Shaping a minibinder against a cyclophilin-like protein from Halobacteria

The surface covered by this binder was a patch of beta strands bordered by loops. The strands displayed tryptophan and tyrosine rings alongside acidic side chains, while the loops were rich in small residues with accessible backbone. This surface belonged to a cyclophilin TM1367-like domain-containing protein from Halobacteria, and the binder was a helical protein of 71 residues.

The target sequence: MSESDLVVTVDGTEIEASWASESPETRRALADVLPVEGRAARWGDELYFDVSVNVDLEPNARAEVEPGTIAYWPQGPAVCLFWGPTPASTGTQPRAASPVNVVAQLDDITPLSRLPDGAGATVRIVDN

The starting binder sequence: DEELLSLFPPELREAVRVALDMYISGKRYRTVWERLQTFDLSEEEKQEILVEVHVYVRINYPEEWRKAANQ

This is the structural model for those sequences.
């Protein structure tokens, strides 16, 4: 039974996403404040924006993530969308500047791959 | 800013300072990366500078960073 838990809007384009199980405290905290919206900064194939969520790194935190990962960066604090290499990457995998709590996965990264190189975007995340 | 510089060996600090000033003034990371190429440093050293200065500016100069991200 395939269902979208979240809708992520990037400059008006909607992308469905599903919660991951890796960061349960972060998922709970983020879900409690949805919807969130921000003007995301661009950092390679990553967009990130500030959120009013204050949780520590969880045991499964990692810097290297899969394309399509939505994660929480405690040092912002920020929500991050990854879809390809960042300036911190050593290969083709997305890599955050420091460990992040993975919270969700985008169903389709194609709309993100079409963003103008280097451009920021307005990002909104809502639950279904 | 002295805290950031102290994380690096003295021979890297000129490049760190240049990167920091460029980030604070709103330059995009690609422009900073291009400038770092003018230094006689390894790729690993330049990448470390780019990443560490990015984190520092994001945390300590958030208004300057947001201004640059919107351009």
């Amino acid at each position: 039974m395939s269902e979208s838990d979240l809708v992520v809007t990037v400059d008006g384009t909607e992308i469905e996403a599903s919660w991951a199980s890796e960061s349960p405290e972060t998922r709970r905290a983020l879900a409690d404040v949805l919807p969130v919206e921000g003007r995301a900064a661009r950092w390679g194939d990553e967009l990130y924006f500030d959120v009013s969520v204050n949780v520590d790194l969880e045991p499964n935190a990692r810097a290297e993530v899969e394309p399509g990962t939505i994660a929480y960066w405690p040092q912002g604090p920020a929500v991050c969308l990854f879809w390809g290499p960042t300036p911190a990457s050593t290969g083709t995998q997305p890599r955050a500047a420091s460990p992040v709590n993975v919270v969700a996965q985008l169903d389709d990264i194609t709309p993100l791959s079409r963003l103008p190189d280097g451009a920021g975007a307005t990002v909104r995340i809502v639950d279904n | 800013d002295e805290e950031l510089l102290s994380l690096f060996p003295p021979e890297l600090r000129e490049a760190v300072r240049v990167a920091l000033d460029m980030y604070i003034s709103g330059k995009r990371y690609r422009t900073v990366w291009e400038r770092l190429q003018t230094f006689d440093l390894s790729e690993e050293e330049k990448q470390e500078i780019l990443v560490e200065v990015h984190v520092y500016v994001r945390i300590n100069y958030p208004e300057e960073w947001r201004k640059a991200a919107n351009q």

Every structure and binding outcome here was a prediction, with no experimental measurement behind it.

At the start, the binder's fourth helix supplied most of the interface, laying V51, H54, V55 and R58 across the target's aromatic W43, Y48 and W73. The third helix contributed Y29 and R30. A script chose the substitutions, and each candidate was built from the best design so far and compared with it.

The first candidate was H54N/A69L, both in the fourth helix. H54 had hydrogen-bonded to target W43 and packed against W43 and Y48, while A69 rested on target A41. The pair seemed unfavorable to predicted binding and was dropped. No reliable bound arrangement emerged, so new contacts could not be read. Asparagine may have been a poor substitute for a ring lying among aromatics, although that substitution was not tested alone.

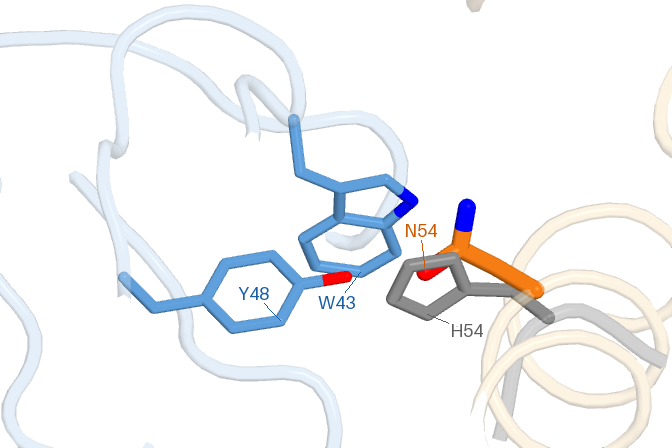
H54N is shown with target W43 and Y48, the old side chain in gray, the new one in orange and the target residues in blue. The close-ups each come from a single predicted structure, whose polar contacts are dashed; the description keeps to bonds found in a majority of the models.

Next came I59H/R66K, on the same helix. I59 had leaned on target Q75, and R66 had formed a salt bridge with target D50. These substitutions were predicted to make the binder bind worse, and were set aside. The complex was too uncertain to interpret. Since lysine preserves the positive charge, suspicion fell more naturally on trading a hydrophobic isoleucine for a polar ring.

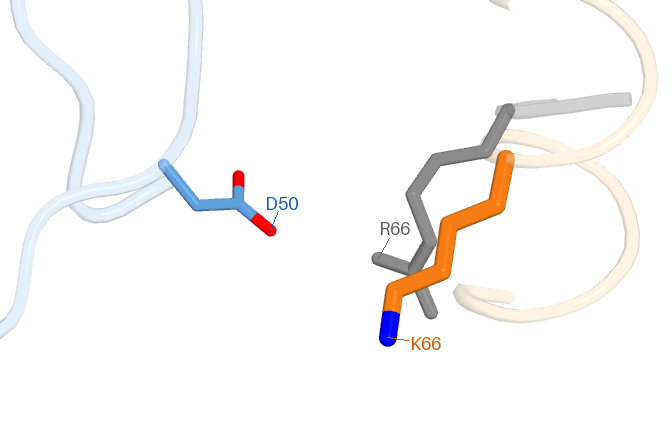
The binder's R66K substitution is shown with target D50.

H54L/V55S changed the middle of that helix, where H54 met target W43 and Y48, and V55 met target W73. In the prediction, this variant engaged the target far less strongly than the starting design, which stayed in place. It could not be positioned with confidence. Leucine cannot make histidine's hydrogen bond, and serine offers a tryptophan little nonpolar surface, so either loss could have mattered.

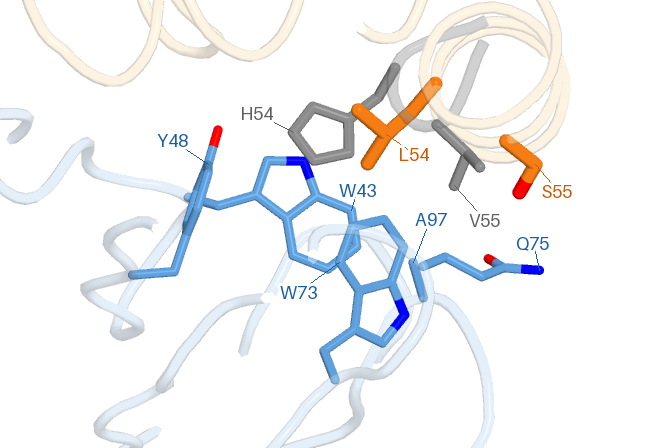
H54L/V55S is shown among target W43, Y48, W73, Q75 and A97.

L50A/R58G replaced a leucine that only grazed target P87 and an arginine that lay against target Y48 and W73 while pairing with D50. Swapped into the starting design, it severely impaired predicted binding and was discarded. No dependable pose was found. Glycine removes the whole side chain and tends to loosen a helix, making R58G the likelier cause.

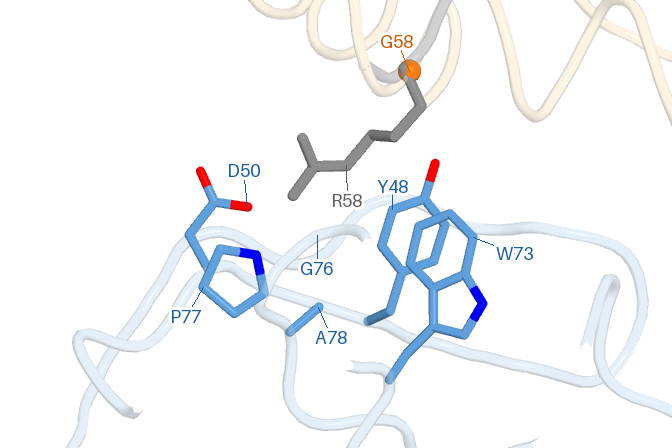
R58G is laid onto the earlier design's pose, with target residues including Y48, D50 and W73.

P62K/A69L lay toward the far end of the fourth helix. P62 had no lasting contact, and A69 touched target A41. The effect on predicted binding was favorable, and this became the best design so far. K62 formed a salt bridge with target D50 and a hydrogen bond to the backbone of G76, while L69 spread across target R39 and A41. Charge pairing, broader packing and removal of a helical proline could each have helped.

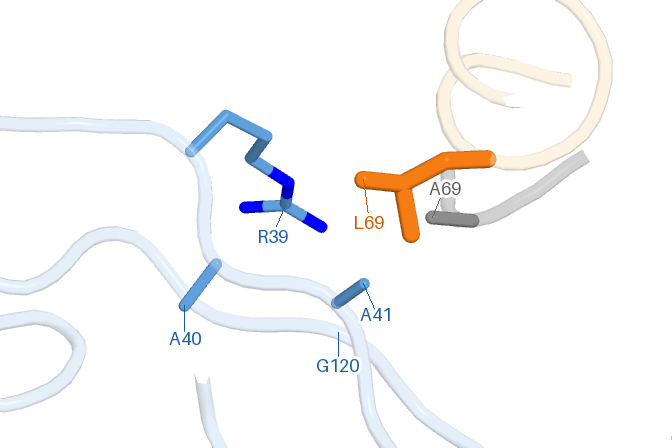
A69L is shown beside target R39, A40, A41 and G120.

R28M/V51R altered a binder loop residue that brushed target G118 and a valine seated against target W43, A88 and A97. It weakened predicted affinity and was not kept. M28 packed against G118. R51 still reached A88 and A97, even hydrogen-bonding to the A97 backbone, but it lost W43. Elsewhere, binder Y23 gained a hydrogen bond to W43 and binder L50 settled on P87, while binder W65 lost its hydrogen bond to Y48. The gains perhaps could not repay the loss of a compact hydrophobic residue against the tryptophan.

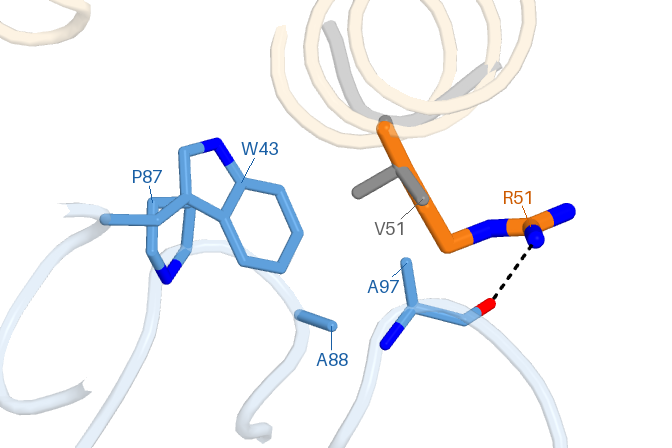
V51R is shown with target W43, P87, A88 and A97.

K27E/L69R reversed the charge of a loop lysine with no regular partner and replaced the leucine lying on target R39 and A41. Placed in the best design so far, it seemed inconsequential for predicted binding, and was not adopted. Neither new residue held a contact. That suggested the leucine's packing was dispensable, and that P62K may have supplied most of the earlier gain.

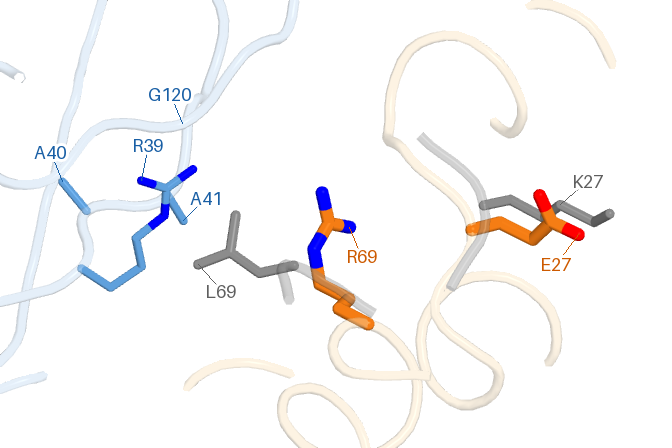
K27E/L69R is shown with target R39, A40, A41 and G120.

In R30E/Q47K, the original arginine had a salt bridge to target D117, and the glutamine, in the fourth helix, hydrogen-bonded to the backbone of target P87 and S89. The candidate was predicted to bind about as well as before and was left behind. E30 had no stable partner, while K47 kept the S89 bond and lay against A88. The D117 salt bridge therefore appeared to be optional.

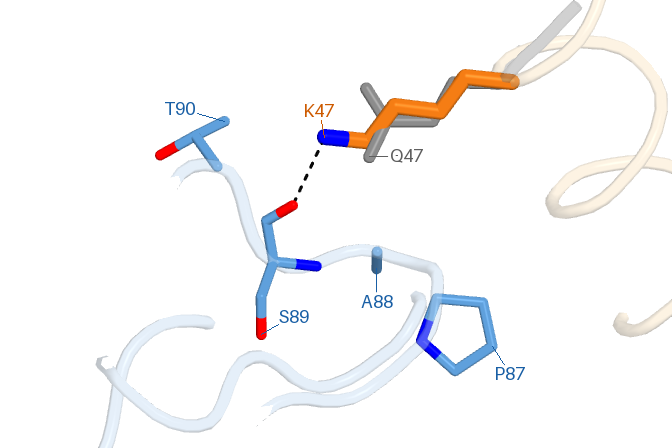
Q47K is shown along target P87, A88, S89 and T90.

W65H changed a single residue late in the fourth helix, a tryptophan that hydrogen-bonded to target Y48. As modelled, this variant engaged the target more strongly than the best design so far, and it was carried forward. H65 also hydrogen-bonded to Y48, so the contacts did not explain the gain. A smaller, more polar ring may simply have suited this position.

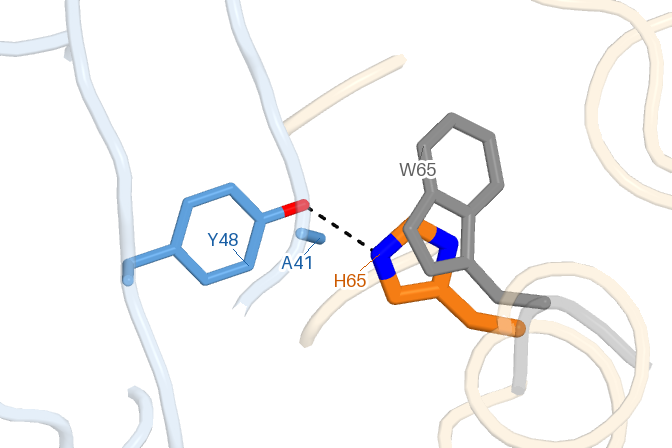
W65H is shown next to target A41 and Y48.

I59A/L69S shortened an isoleucine that now touched target W73 and Q75, and a leucine resting on target A41. Swapped in, the pair greatly impaired computed binding and was rejected. Neither replacement stayed in touch with the target. Because position 69 had already lost its contacts without evident cost, the missing isoleucine was the more plausible explanation.

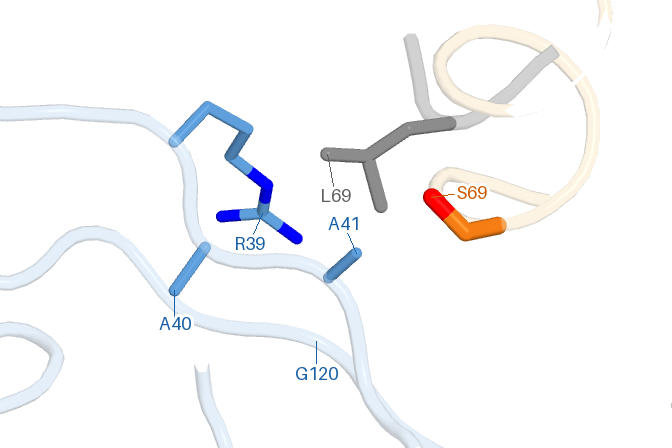
L69S is shown near target R39, A40, A41 and G120.

Q47K then appeared alone, again replacing the glutamine bonded to the backbone of target P87 and S89. Its effect on predicted binding was detrimental, so glutamine stayed. Lysine held S89 but lost the P87 bond, although binder L50 gained packing there. An amide can both donate and accept hydrogen bonds, which may fit this loop better. The earlier neutral result had included R30E and lacked W65H, so the cost apparently depended on context.

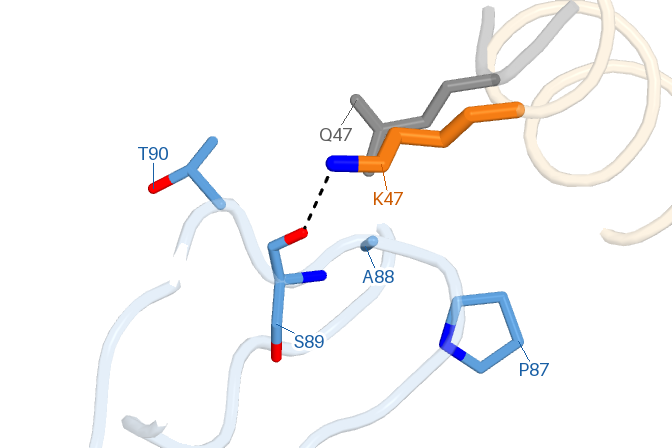
Q47K is shown beside the target loop from P87 to T90.

Q47L/K62E replaced that same glutamine, along with the lysine that engaged target D50 and the G76 backbone. It sharply weakened predicted affinity and went no further. The binder's placement was unresolved. Leucine's side chain cannot hydrogen-bond, and glutamate would bring a negative charge toward D50, so both were plausible liabilities.

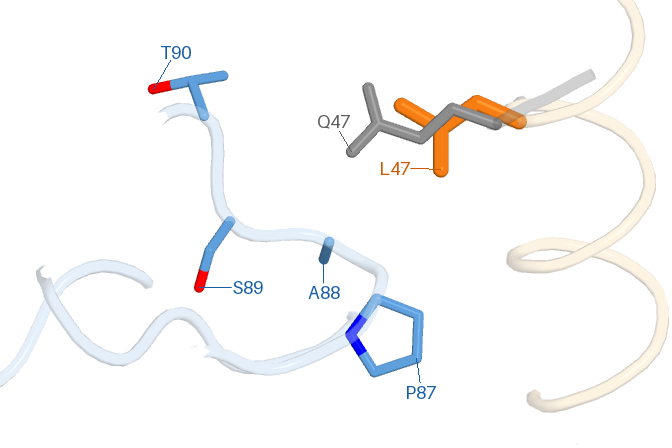
Q47L is shown with target P87, A88, S89 and T90.

L50A/I59V trimmed the leucine at the fringe of target P87 and the isoleucine against target W73 and Q75. The combination seemed unfavorable to modelled binding and was not retained. A50 made no persistent contact, whereas V59 kept both partners. Binder V51 gained P87, but binder Y29 lost W43 and G44, and binder H54 lost Y48. The smaller side chains may have let the binder settle differently across the site.

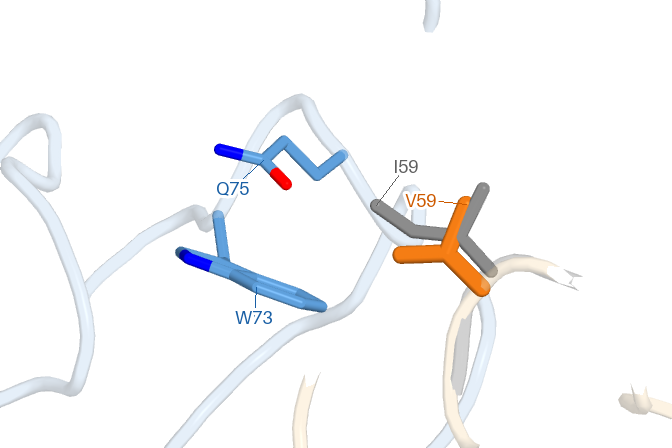
I59V is shown with target W73 and Q75.

R28F/Y29R sat where the binder's loop entered its third helix. R28 had skimmed target D117 and G118, and Y29 had covered target W43, G44 and P87. The candidate was predicted to bind far worse and was discarded. With no trustworthy complex to inspect, the cause remained uncertain, though a charged arginine may have been unwelcome against the largely nonpolar W43 and P87.

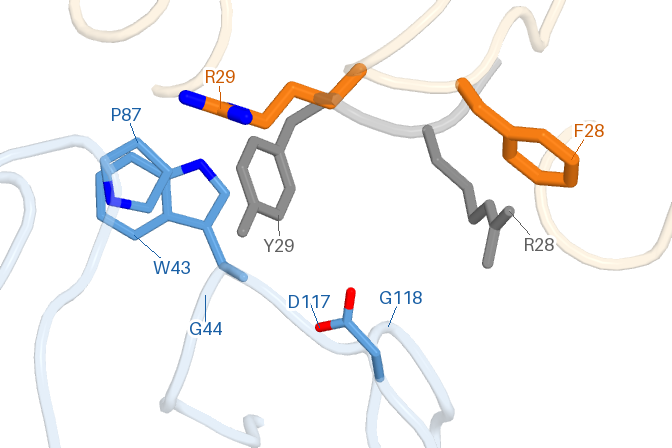
R28F/Y29R is shown with target W43, G44, P87, D117 and G118.

R28K/R58Q exchanged that lightly touching loop arginine and the arginine lying on target Y48 and W73. This variant was predicted to engage the target about as strongly as the best design so far, which was retained. K28 had no consistent contact, while Q58 preserved the aromatic packing and hydrogen-bonded to Y48. Taken with the glycine result, this suggested that reach mattered more than charge at position 58, at least with binder K62 already pairing with D50.

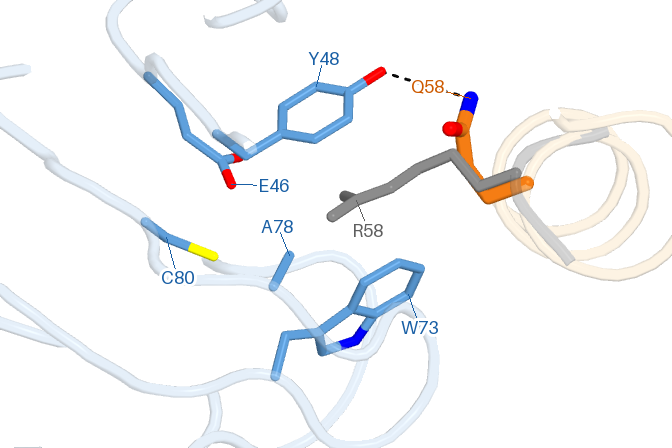
R58Q is shown among target E46, Y48, W73, A78 and C80.

Y29V/R30E replaced the third helix's tyrosine over target W43, G44 and P87, and its arginine paired with target D117. Swapped into the best design so far, it boosted predicted binding, and both substitutions were kept. V29 packed against P87, E30 had no lasting partner, and binder R28 gained a hydrogen bond to the D117 backbone. A compact hydrophobic residue may have let the neighboring loop sit better, but neither substitution was tested alone.

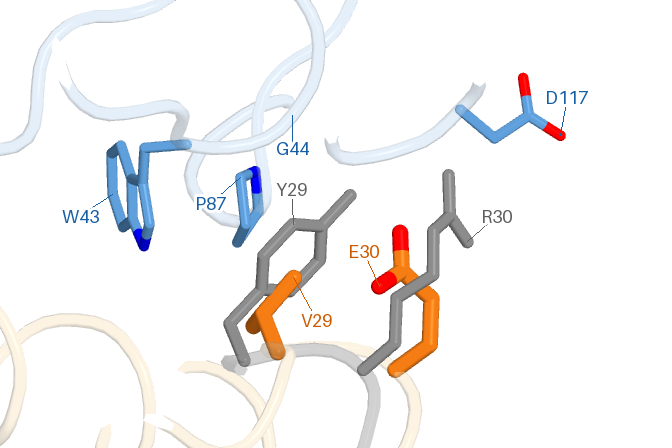
Y29V/R30E is shown with target W43, G44, P87 and D117.

L50T/R66K changed the leucine just reaching target P87 and an arginine that by now had no regular contact. The effect on computed binding was favorable, and the pair was carried forward. T50 packed against P87 and K66 formed a salt bridge with target D50, although binder E63 also came near that like-charged aspartate. Either new contact might have outweighed the repulsion. The result also supported the suspicion that I59H had been the problem when paired with R66K.

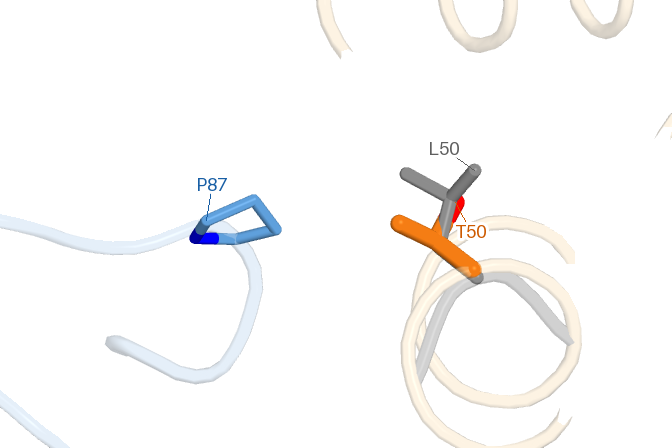
L50T is shown beside target P87.

V51L/K62T enlarged the valine nestled against target W43, A88 and A97, and shortened the lysine that met target D50 and the G76 backbone. It greatly weakened predicted affinity and was rejected. No convincing bound pose emerged. Leucine may have crowded a snug site, and threonine could not have supplied the salt bridge, but their effects could not be separated.

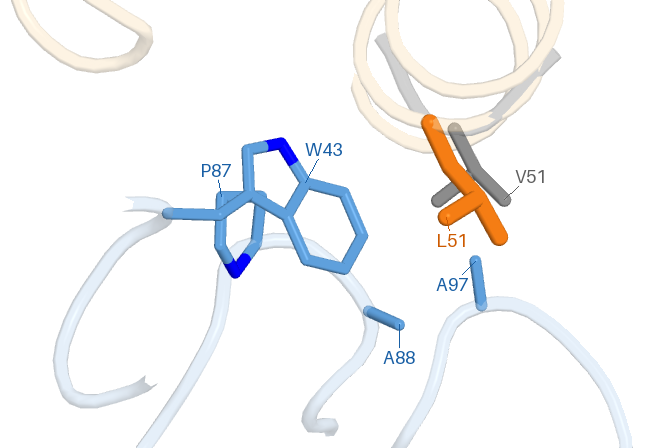
V51L is laid onto the earlier design's pose, with target W43, P87, A88 and A97.

The best design overall carried Y29V/R30E/L50T/P62K/W65H/R66K/A69L. It was predicted to bind far better than the starting design, and its interface was modelled with confidence.

Its sequence: DEELLSLFPPELREAVRVALDMYISGKRVETVWERLQTFDLSEEEKQEITVEVHVYVRINYKEEHKKALNQ

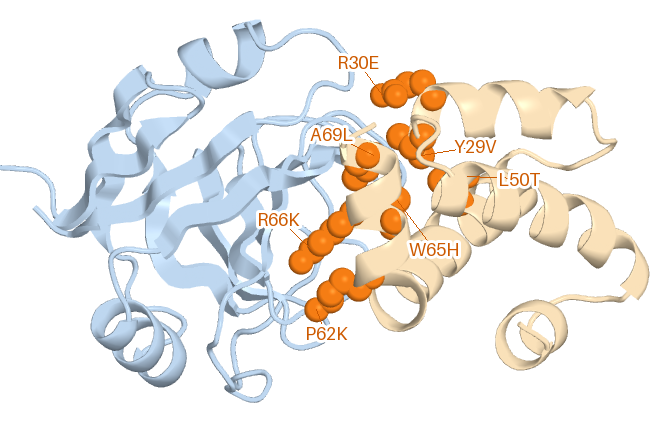
The whole final complex is shown with the target in pale blue, the binder in pale orange and the side chains that differ from the start as orange spheres.

What the predictions favored was a helix fitted closely over the target's aromatic patch. On the binder, that meant a compact valine at 51 against W43, A88 and A97, and a histidine at 54 that packed against W43 and Y48 while hydrogen-bonding to W43. It also meant hydrophobic V55 and I59 against target W73 and Q75, and a long side chain at 58, either arginine or glutamine, across Y48 and W73. Most of these preferences were inferred from paired substitutions.

Around that center, the predictions favored a binder with glutamine at 47 for the backbone of the target's P87 to S89 loop, modest side chains such as V29 and T50 beside P87, and lysines at 62 and 66 facing D50. Histidine was preferred to tryptophan at 65, although neither H65 nor L69 was among the final contacts, and the salt bridge to target D117 appeared expendable. The changes to avoid, by these predictions, were stripping side chains from the aromatic patch, putting a charge at binder position 29 or 51, enlarging 51, giving up the amide at 47, and removing the positive charge at 62.